Scientist: The target is an iron chaperone from Enterococcus, or possibly one domain of it, and the design is a 71-residue minibinder.

Target sequence: MDAYLHAQPLARQEILTKVRQLIRQGAPEAIEKISYGMPTFWQGENVVHFANFKHHLGFYPTPEAISHFANQLTDYKTSKGAVQFPYSQAIPYELIGDITRWKVAQMEKK

Starting binder: SLVRAAYEKFKGKLEPAKSPAQERRDLRLVKDYLRKVNPNISPARAERNANRTMIRIMADGPDPDGEDDDQ

The two are predicted to dock like this:
């Protein structure tokens, strides 16, 4: 995780570090790893992934989370398993935390 | 694009991995395909394109960042 963040442009490192912190707060028992070249939080299975792209933060909280939060994601570009948070807008740190906490709650109901 | 070609090759045949072992196996399959299609591809670029292919598969569609423009 640290090596990935330090390899990013300096202007992005502060945003990505804050995203990491908020996801960690929402998934306090998850471990950090790299999957598909992306920062990943894992707690028995993948909780969420995120990655820096040229113009947006990519967030990959699984299709279940995209569907559940669809009404809060209407202003963003989404696919079945992904959402784009453009750097031209404020990053929605609270929403990222909410989605992460919801994912952990779903996983703990197994 | 190589990523698009690999995505079309493997969509519906590979799914998001549920284990690290499956992830490594699937990434190897995609890298082998990329090397077959472009024998001059560097190891670093094959790794990057395989990762991007699997990201497209996981997202079930085009990469929102316009990954296809990397060709």

What is the site like?

Colleague: It spans strands and loops. The binder's helices 2 and 3 gather around target Y36, helix 3 also meets target M38 and Y60, and the following loop lies by target K80. All structures and binding effects here are predictions from scored computer models, not measurements.

Scientist: Take N51→E/D60→R. Binder N51 rests against target Y36, and D60 forms a salt bridge with target K80. What happens?

Colleague: The candidate scores below the starting design. E51 touches target Y36 and G37, R60 only grazes S79, and binder A59 loses its backbone hydrogen bond to K80. Putting a positive charge near a lysine may contribute, but the mutations aren't separated.

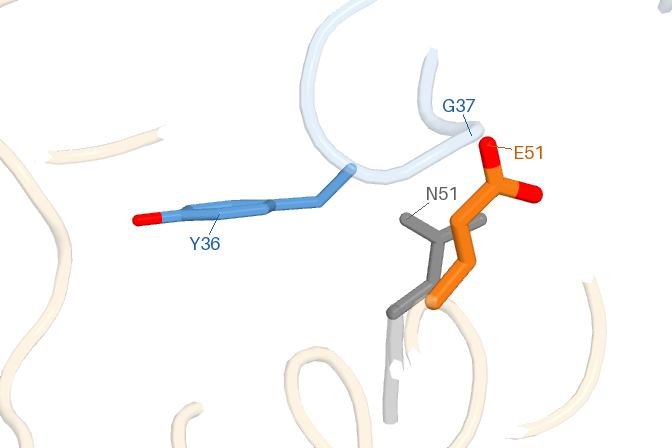
N51→E near target Y36 and G37, with the old side chain gray, the new one orange and target residues blue. Throughout, dashed lines are the polar contacts of just the one model drawn; the discussion ignores those that don't recur across predictions.

Scientist: What about D60→T/D63→Y? D60 has that salt bridge, while D63 has no lasting contact with the target.

Colleague: Predicted binding is weaker. T60 still touches target K80 but cannot pair with its charge, and Y63 finds no partner. The bridge may be lost with nothing to compensate.

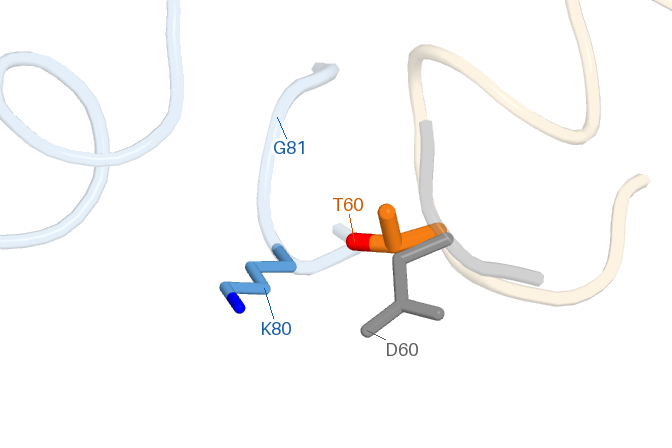
D60→T beside target K80 and G81.

Scientist: And G12→D/P62→L? Neither loop residue holds a contact with the target.

Colleague: This scores above the start and becomes the parent sequence. D12 remains unengaged, while L62 lies against target K77, S79 and Q84. Binder R52 and I55 gain target F53, and M58 gains M38, although A59 loses its backbone bonds to K80 and G81. Leucine's nonpolar reach is the likelier cause, though it isn't isolated.

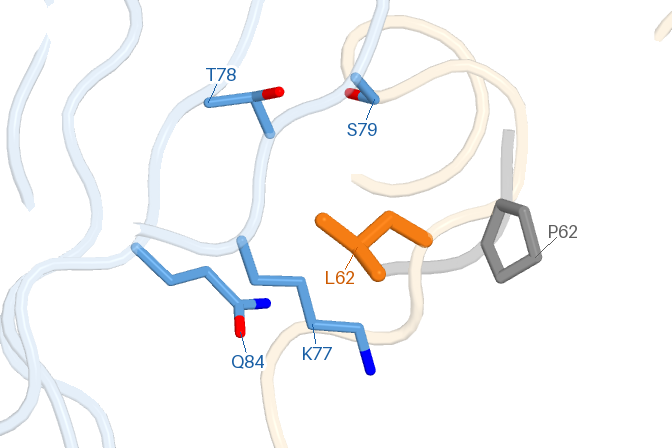
P62→L with target K77, T78, S79 and Q84.

Scientist: How does N51→S fare, shortening a helix 3 side chain that touches target Y36?

Colleague: It is expected to hurt. Serine still meets Y36, so the contacts don't explain the drop.

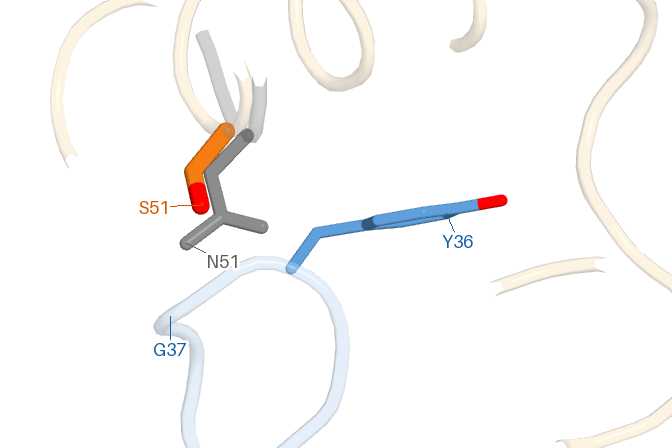
N51→S near target Y36 and G37.

Scientist: Then there's P16→N, where the loop proline just brushes target Y36.

Colleague: Predicted binding is stronger, so N16 is carried forward. It hydrogen-bonds to target N46 and H49, and that probably explains the gain, since an amide can donate and accept bonds that proline's ring cannot. Elsewhere, binder M58 gains a backbone bond to target G81 and D65 meets F53, while the recent contacts of R52, I55 and M58 with F53 and M38 disappear.

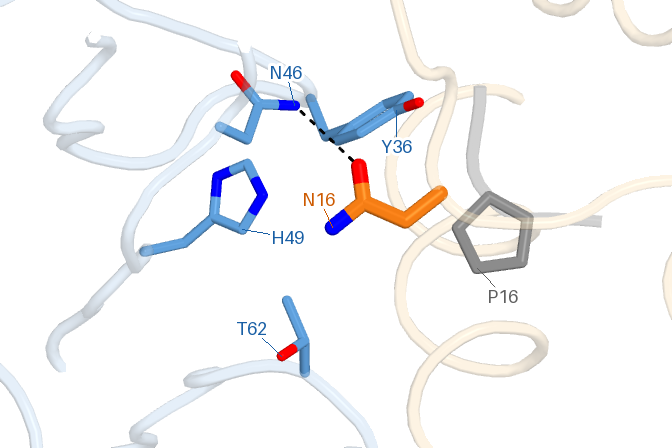
P16→N with target Y36, N46, H49 and T62.

Scientist: Consider R4→M/D65→Y. R4, in helix 1, doesn't engage the target. D65 touches target F53 and K54 and hydrogen-bonds to the K54 backbone.

Colleague: It scores about level with the parent sequence, which stays. M4 finds no partner, and Y65 keeps only F53. The backbone bonds from binder M58 to target G81 and from P64 to H56 also go. Aromatic packing may offset the lost polar contacts.

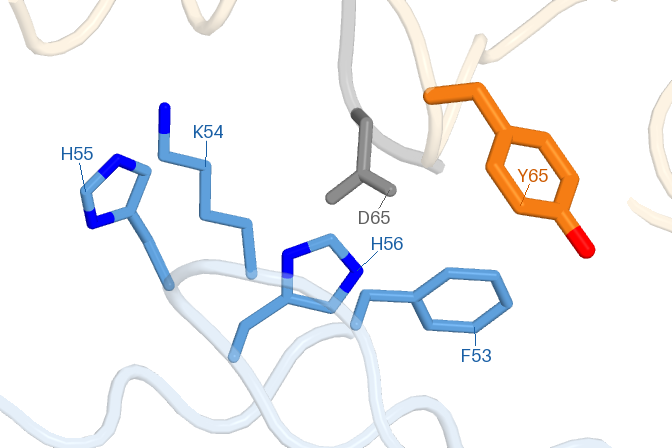
D65→Y with target F53, K54, H55 and H56.

Scientist: What does A59→I do? This helix 3 alanine hydrogen-bonds to target S79 through its backbone.

Colleague: Predicted binding is far weaker. I59 keeps that bond and reaches target Y60 and A82, and binder M58 gains M38. But N16 loses target N46, I55 loses Y60, and M58 loses G81. The branched side chain probably takes up too much room and displaces its neighbors.

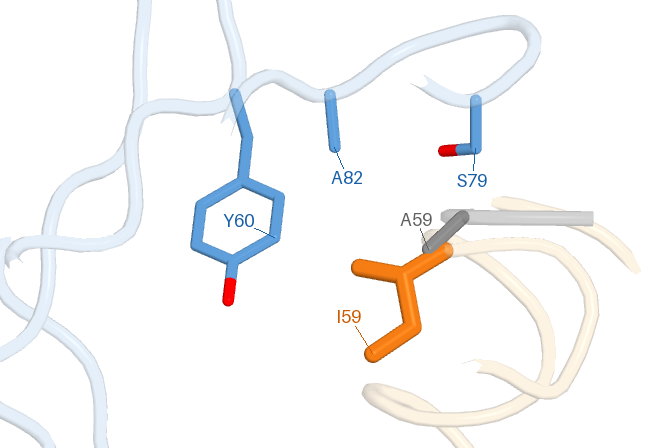
A59→I among target Y60, S79 and A82.

Scientist: Suppose we take E15→R/P64→A. E15 skims target Y36, while P64 lies against target F53 and makes a backbone hydrogen bond to H56.

Colleague: That scores below the parent sequence. R15 also only skims Y36, and A64 loses hold of the target. Binder M58, D60 and D65 lose contacts too. Proline's rigidity may help position this loop, though R15 could share the blame.

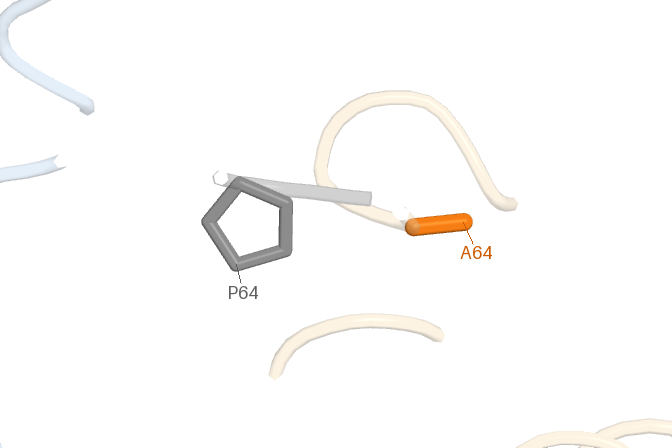
P64→A, with the old binder laid onto the new pose and no target residue close enough to draw.

Scientist: And E15→D/E23→Q? E15 has its faint Y36 contact. E23, in helix 2, touches target S35 and Y36 and hydrogen-bonds to S35.

Colleague: The pair is expected to hurt. D15 grazes target Y36 and K80, and Q23 stays in place but loses the S35 bond. New hydrogen bonds from binder N16 to Y36 and A17 to N46 don't make up for it. A carboxylate may suit the serine hydroxyl, and nearby target K33, better than a neutral amide.

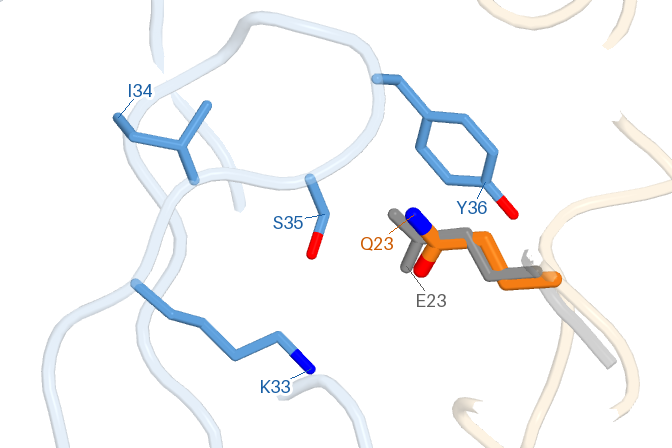
E23→Q with target K33, I34, S35 and Y36.

Scientist: What of M58→V/D60→G? M58 touches target Y36 and bonds backbone to backbone with G81. D60 now simply leans on target K80.

Colleague: This candidate scores above the parent sequence and replaces it. V58 keeps Y36 without the G81 bond, G60 lightly touches target S79, K80 and G81, and binder D65 slips from F53. Binder A59 now meets target Y60 and regains its backbone bonds to K80 and G81. Smaller neighbors may let it settle closer, and D60 had no salt bridge left to lose.

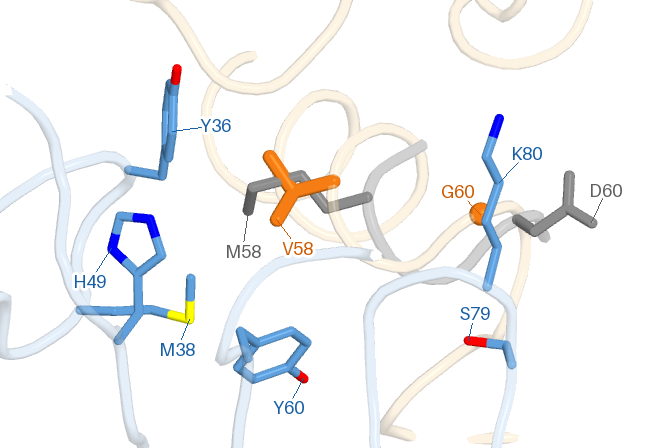
M58→V/D60→G with target Y36, M38, H49, Y60, S79 and K80.

Scientist: How about V58→M/L62→M? V58 sits against target Y36, and L62 against K77, S79 and Q84.

Colleague: Predicted binding is weaker. The methionines keep those contacts, and M62 adds target A82, but binder A59 loses Y60 and its backbone bonds to K80 and G81. That fits the idea that A59 needs compact neighbors, though either mutation could be responsible.

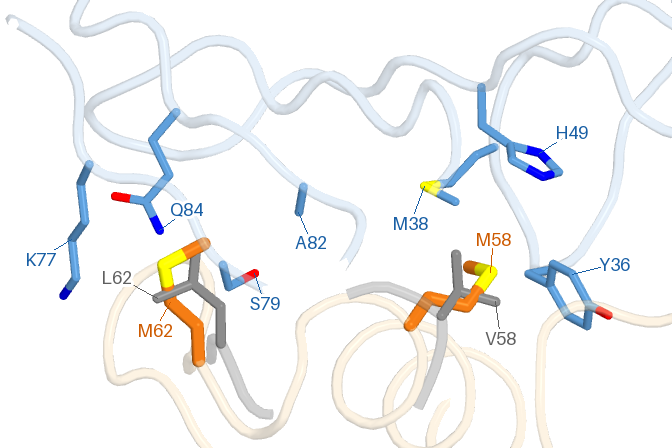
V58→M/L62→M with target Y36, M38, H49, K77, S79, A82 and Q84.

Scientist: What happens with P64→W, replacing the proline that rests on target F53?

Colleague: It scores below the parent sequence. W64 makes no lasting contact. Binder A17 gains a bond to target N46, but I55 loses Y60 and A59 loses K80 and G81. Neither alanine nor tryptophan holds F53, which suggests that proline's shape matters more than size.

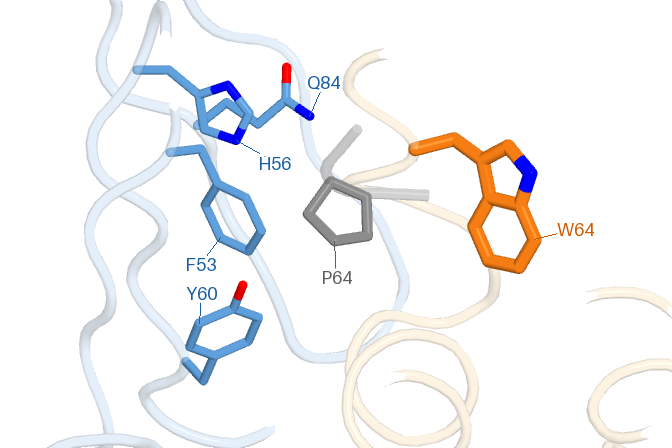
P64→W with target F53, H56, Y60 and Q84.

Scientist: Take P20→I/A59→E. P20, in helix 2, lies against target W42. A59 touches target Y60 and has backbone bonds to S79, K80 and G81.

Colleague: These are expected to hurt badly. I20 leaves W42 and only brushes target K33. E59 hydrogen-bonds to Y60, touches A82 and keeps S79, but loses the K80 and G81 bonds. Binder I55 trades Y60 for F53, and L62 trades K77 for T78. Crowding at 59 is again plausible, perhaps compounded by losing W42.

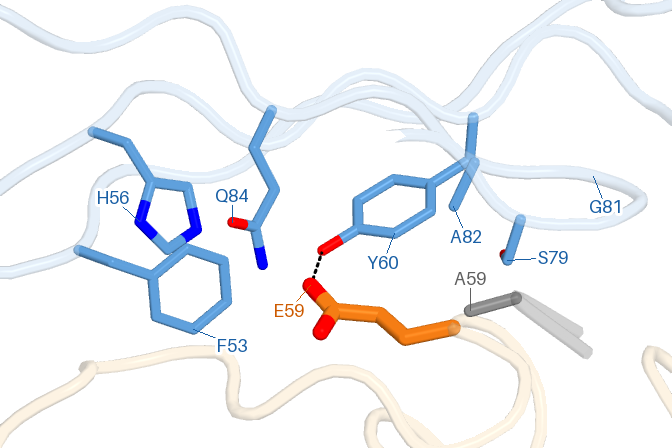
A59→E with target F53, H56, Y60, S79, G81, A82 and Q84.

Scientist: And E15→I by itself, where the glutamate just grazes target Y36?

Colleague: Predicted binding is essentially unchanged, and the parent sequence keeps E15. Isoleucine grazes Y36 too, so this position is probably too peripheral for the swap to matter.

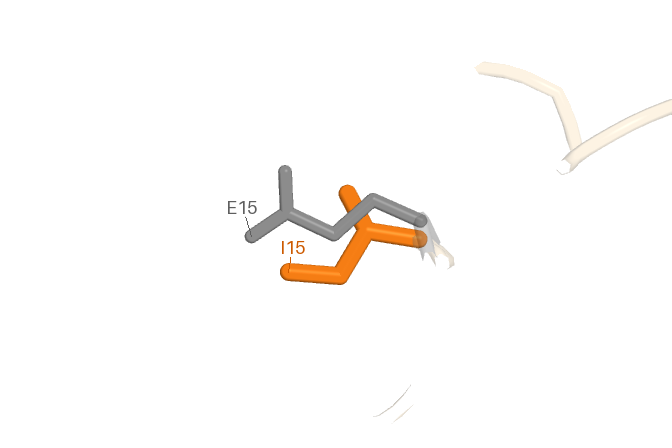
E15→I, with no target residue close enough to draw.

Scientist: What about N51→L, putting a nonpolar side chain where asparagine meets target Y36?

Colleague: The candidate scores below the parent sequence. L51 still touches Y36, but binder L27 loses that contact, P20 loses target W42, and E23 loses a salt bridge with K33. Asparagine may help position helix 2, although the serine variant shows no such losses, so the reason is uncertain.

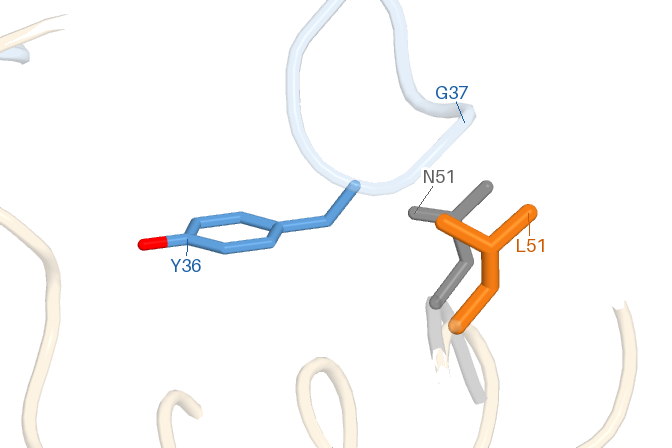
N51→L near target Y36 and G37.

Scientist: Consider E15→M/A59→Y. E15 is marginally in touch with target Y36, and A59 sits by Y60, its backbone bonded to S79, K80 and G81.

Colleague: Predicted binding is much weaker. M15 has no lasting contact. Y59 reaches target Y36, H49, Y60, T62 and G81 and hydrogen-bonds to H49. Yet it loses the K80 bond, binder N16 loses both N46 and H49, and P20 loses W42. Despite some gains elsewhere, the ring appears to intrude on N16's site.

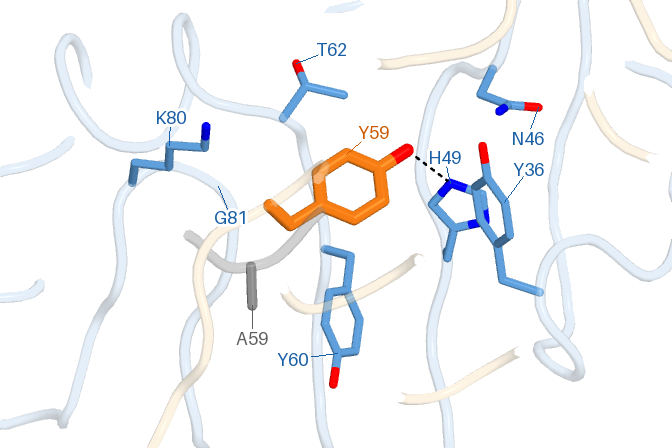
A59→Y among target Y36, N46, H49, Y60, T62, K80 and G81.

Scientist: How does D63→N/D65→Y fare? D63 is only faintly in contact with target Q84, and D65 with F53.

Colleague: It is expected to help, and both mutations join the parent sequence. N63 still only brushes Q84, while Y65 packs against F53. Ring-to-ring contact is a plausible reason. Unlike in the earlier Y65 candidate, there is no K54 bond to give up, though N63 may also contribute.

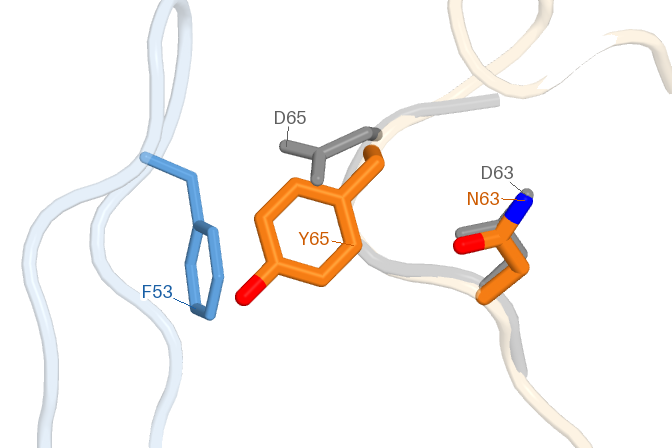
D63→N/D65→Y with target F53.

Scientist: And P20→W/A59→Y? P20 rests on target W42, and A59 has Y60 and its backbone bonds to S79, K80 and G81.

Colleague: This scores far below the parent sequence. W20 touches target K33 and W42, and Y59 again spreads across to H49 and drops the K80 bond. Binder N16 loses N46 and H49, and A17 loses its backbone bond to Y36. The same loss at N16 in both Y59 candidates points toward the tyrosine.

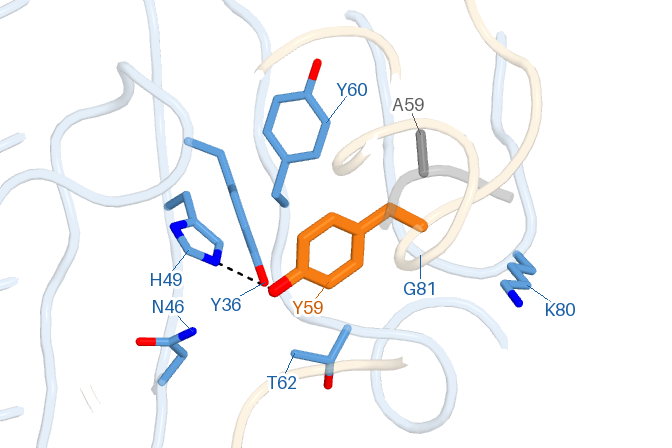
A59→Y with target Y36, N46, H49, Y60, T62, K80 and G81.

Scientist: So which design is best overall?

Colleague: The one carrying G12→D/P16→N/M58→V/D60→G/P62→L/D63→N/D65→Y. It scores far above the start, and its interface is predicted with confidence.

Final binder: SLVRAAYEKFKDKLENAKSPAQERRDLRLVKDYLRKVNPNISPARAERNANRTMIRIVAGGLNPYGEDDDQ

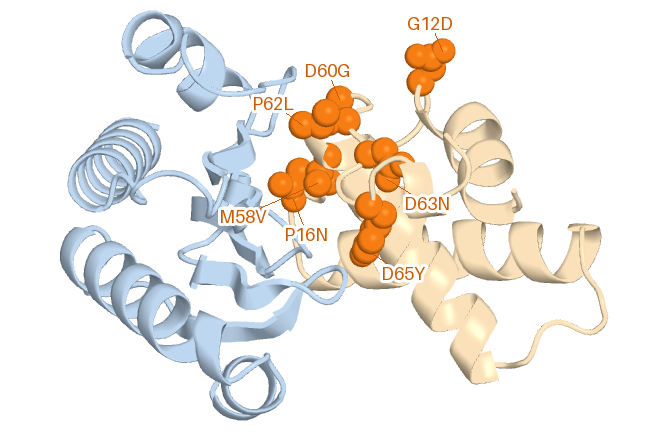
The whole final complex, with the target pale blue, the binder pale orange and side chains that differ from the start as orange spheres.

Scientist: What does this target want from a binder?

Colleague: The predictions favor surrounding target Y36 with binder L27, N51, M54, V58 and the A17 backbone, while I55 covers target M38 and Y60. They favor an amide at binder 16 for target N46 and H49, and an acid at 23 for K33 and S35. Position 59 does best as alanine, flanked by valine and glycine, with its backbone bonded to target S79, K80 and G81.

Around the edges, they favor binder P20 against target W42, L62 against K77, S79 and Q84, and P64 and Y65 against F53, although several of these choices appear only in paired mutations. They disfavor replacing binder N51 or P64 and, above all, enlarging A59, where added contacts come at the expense of existing hydrogen bonds.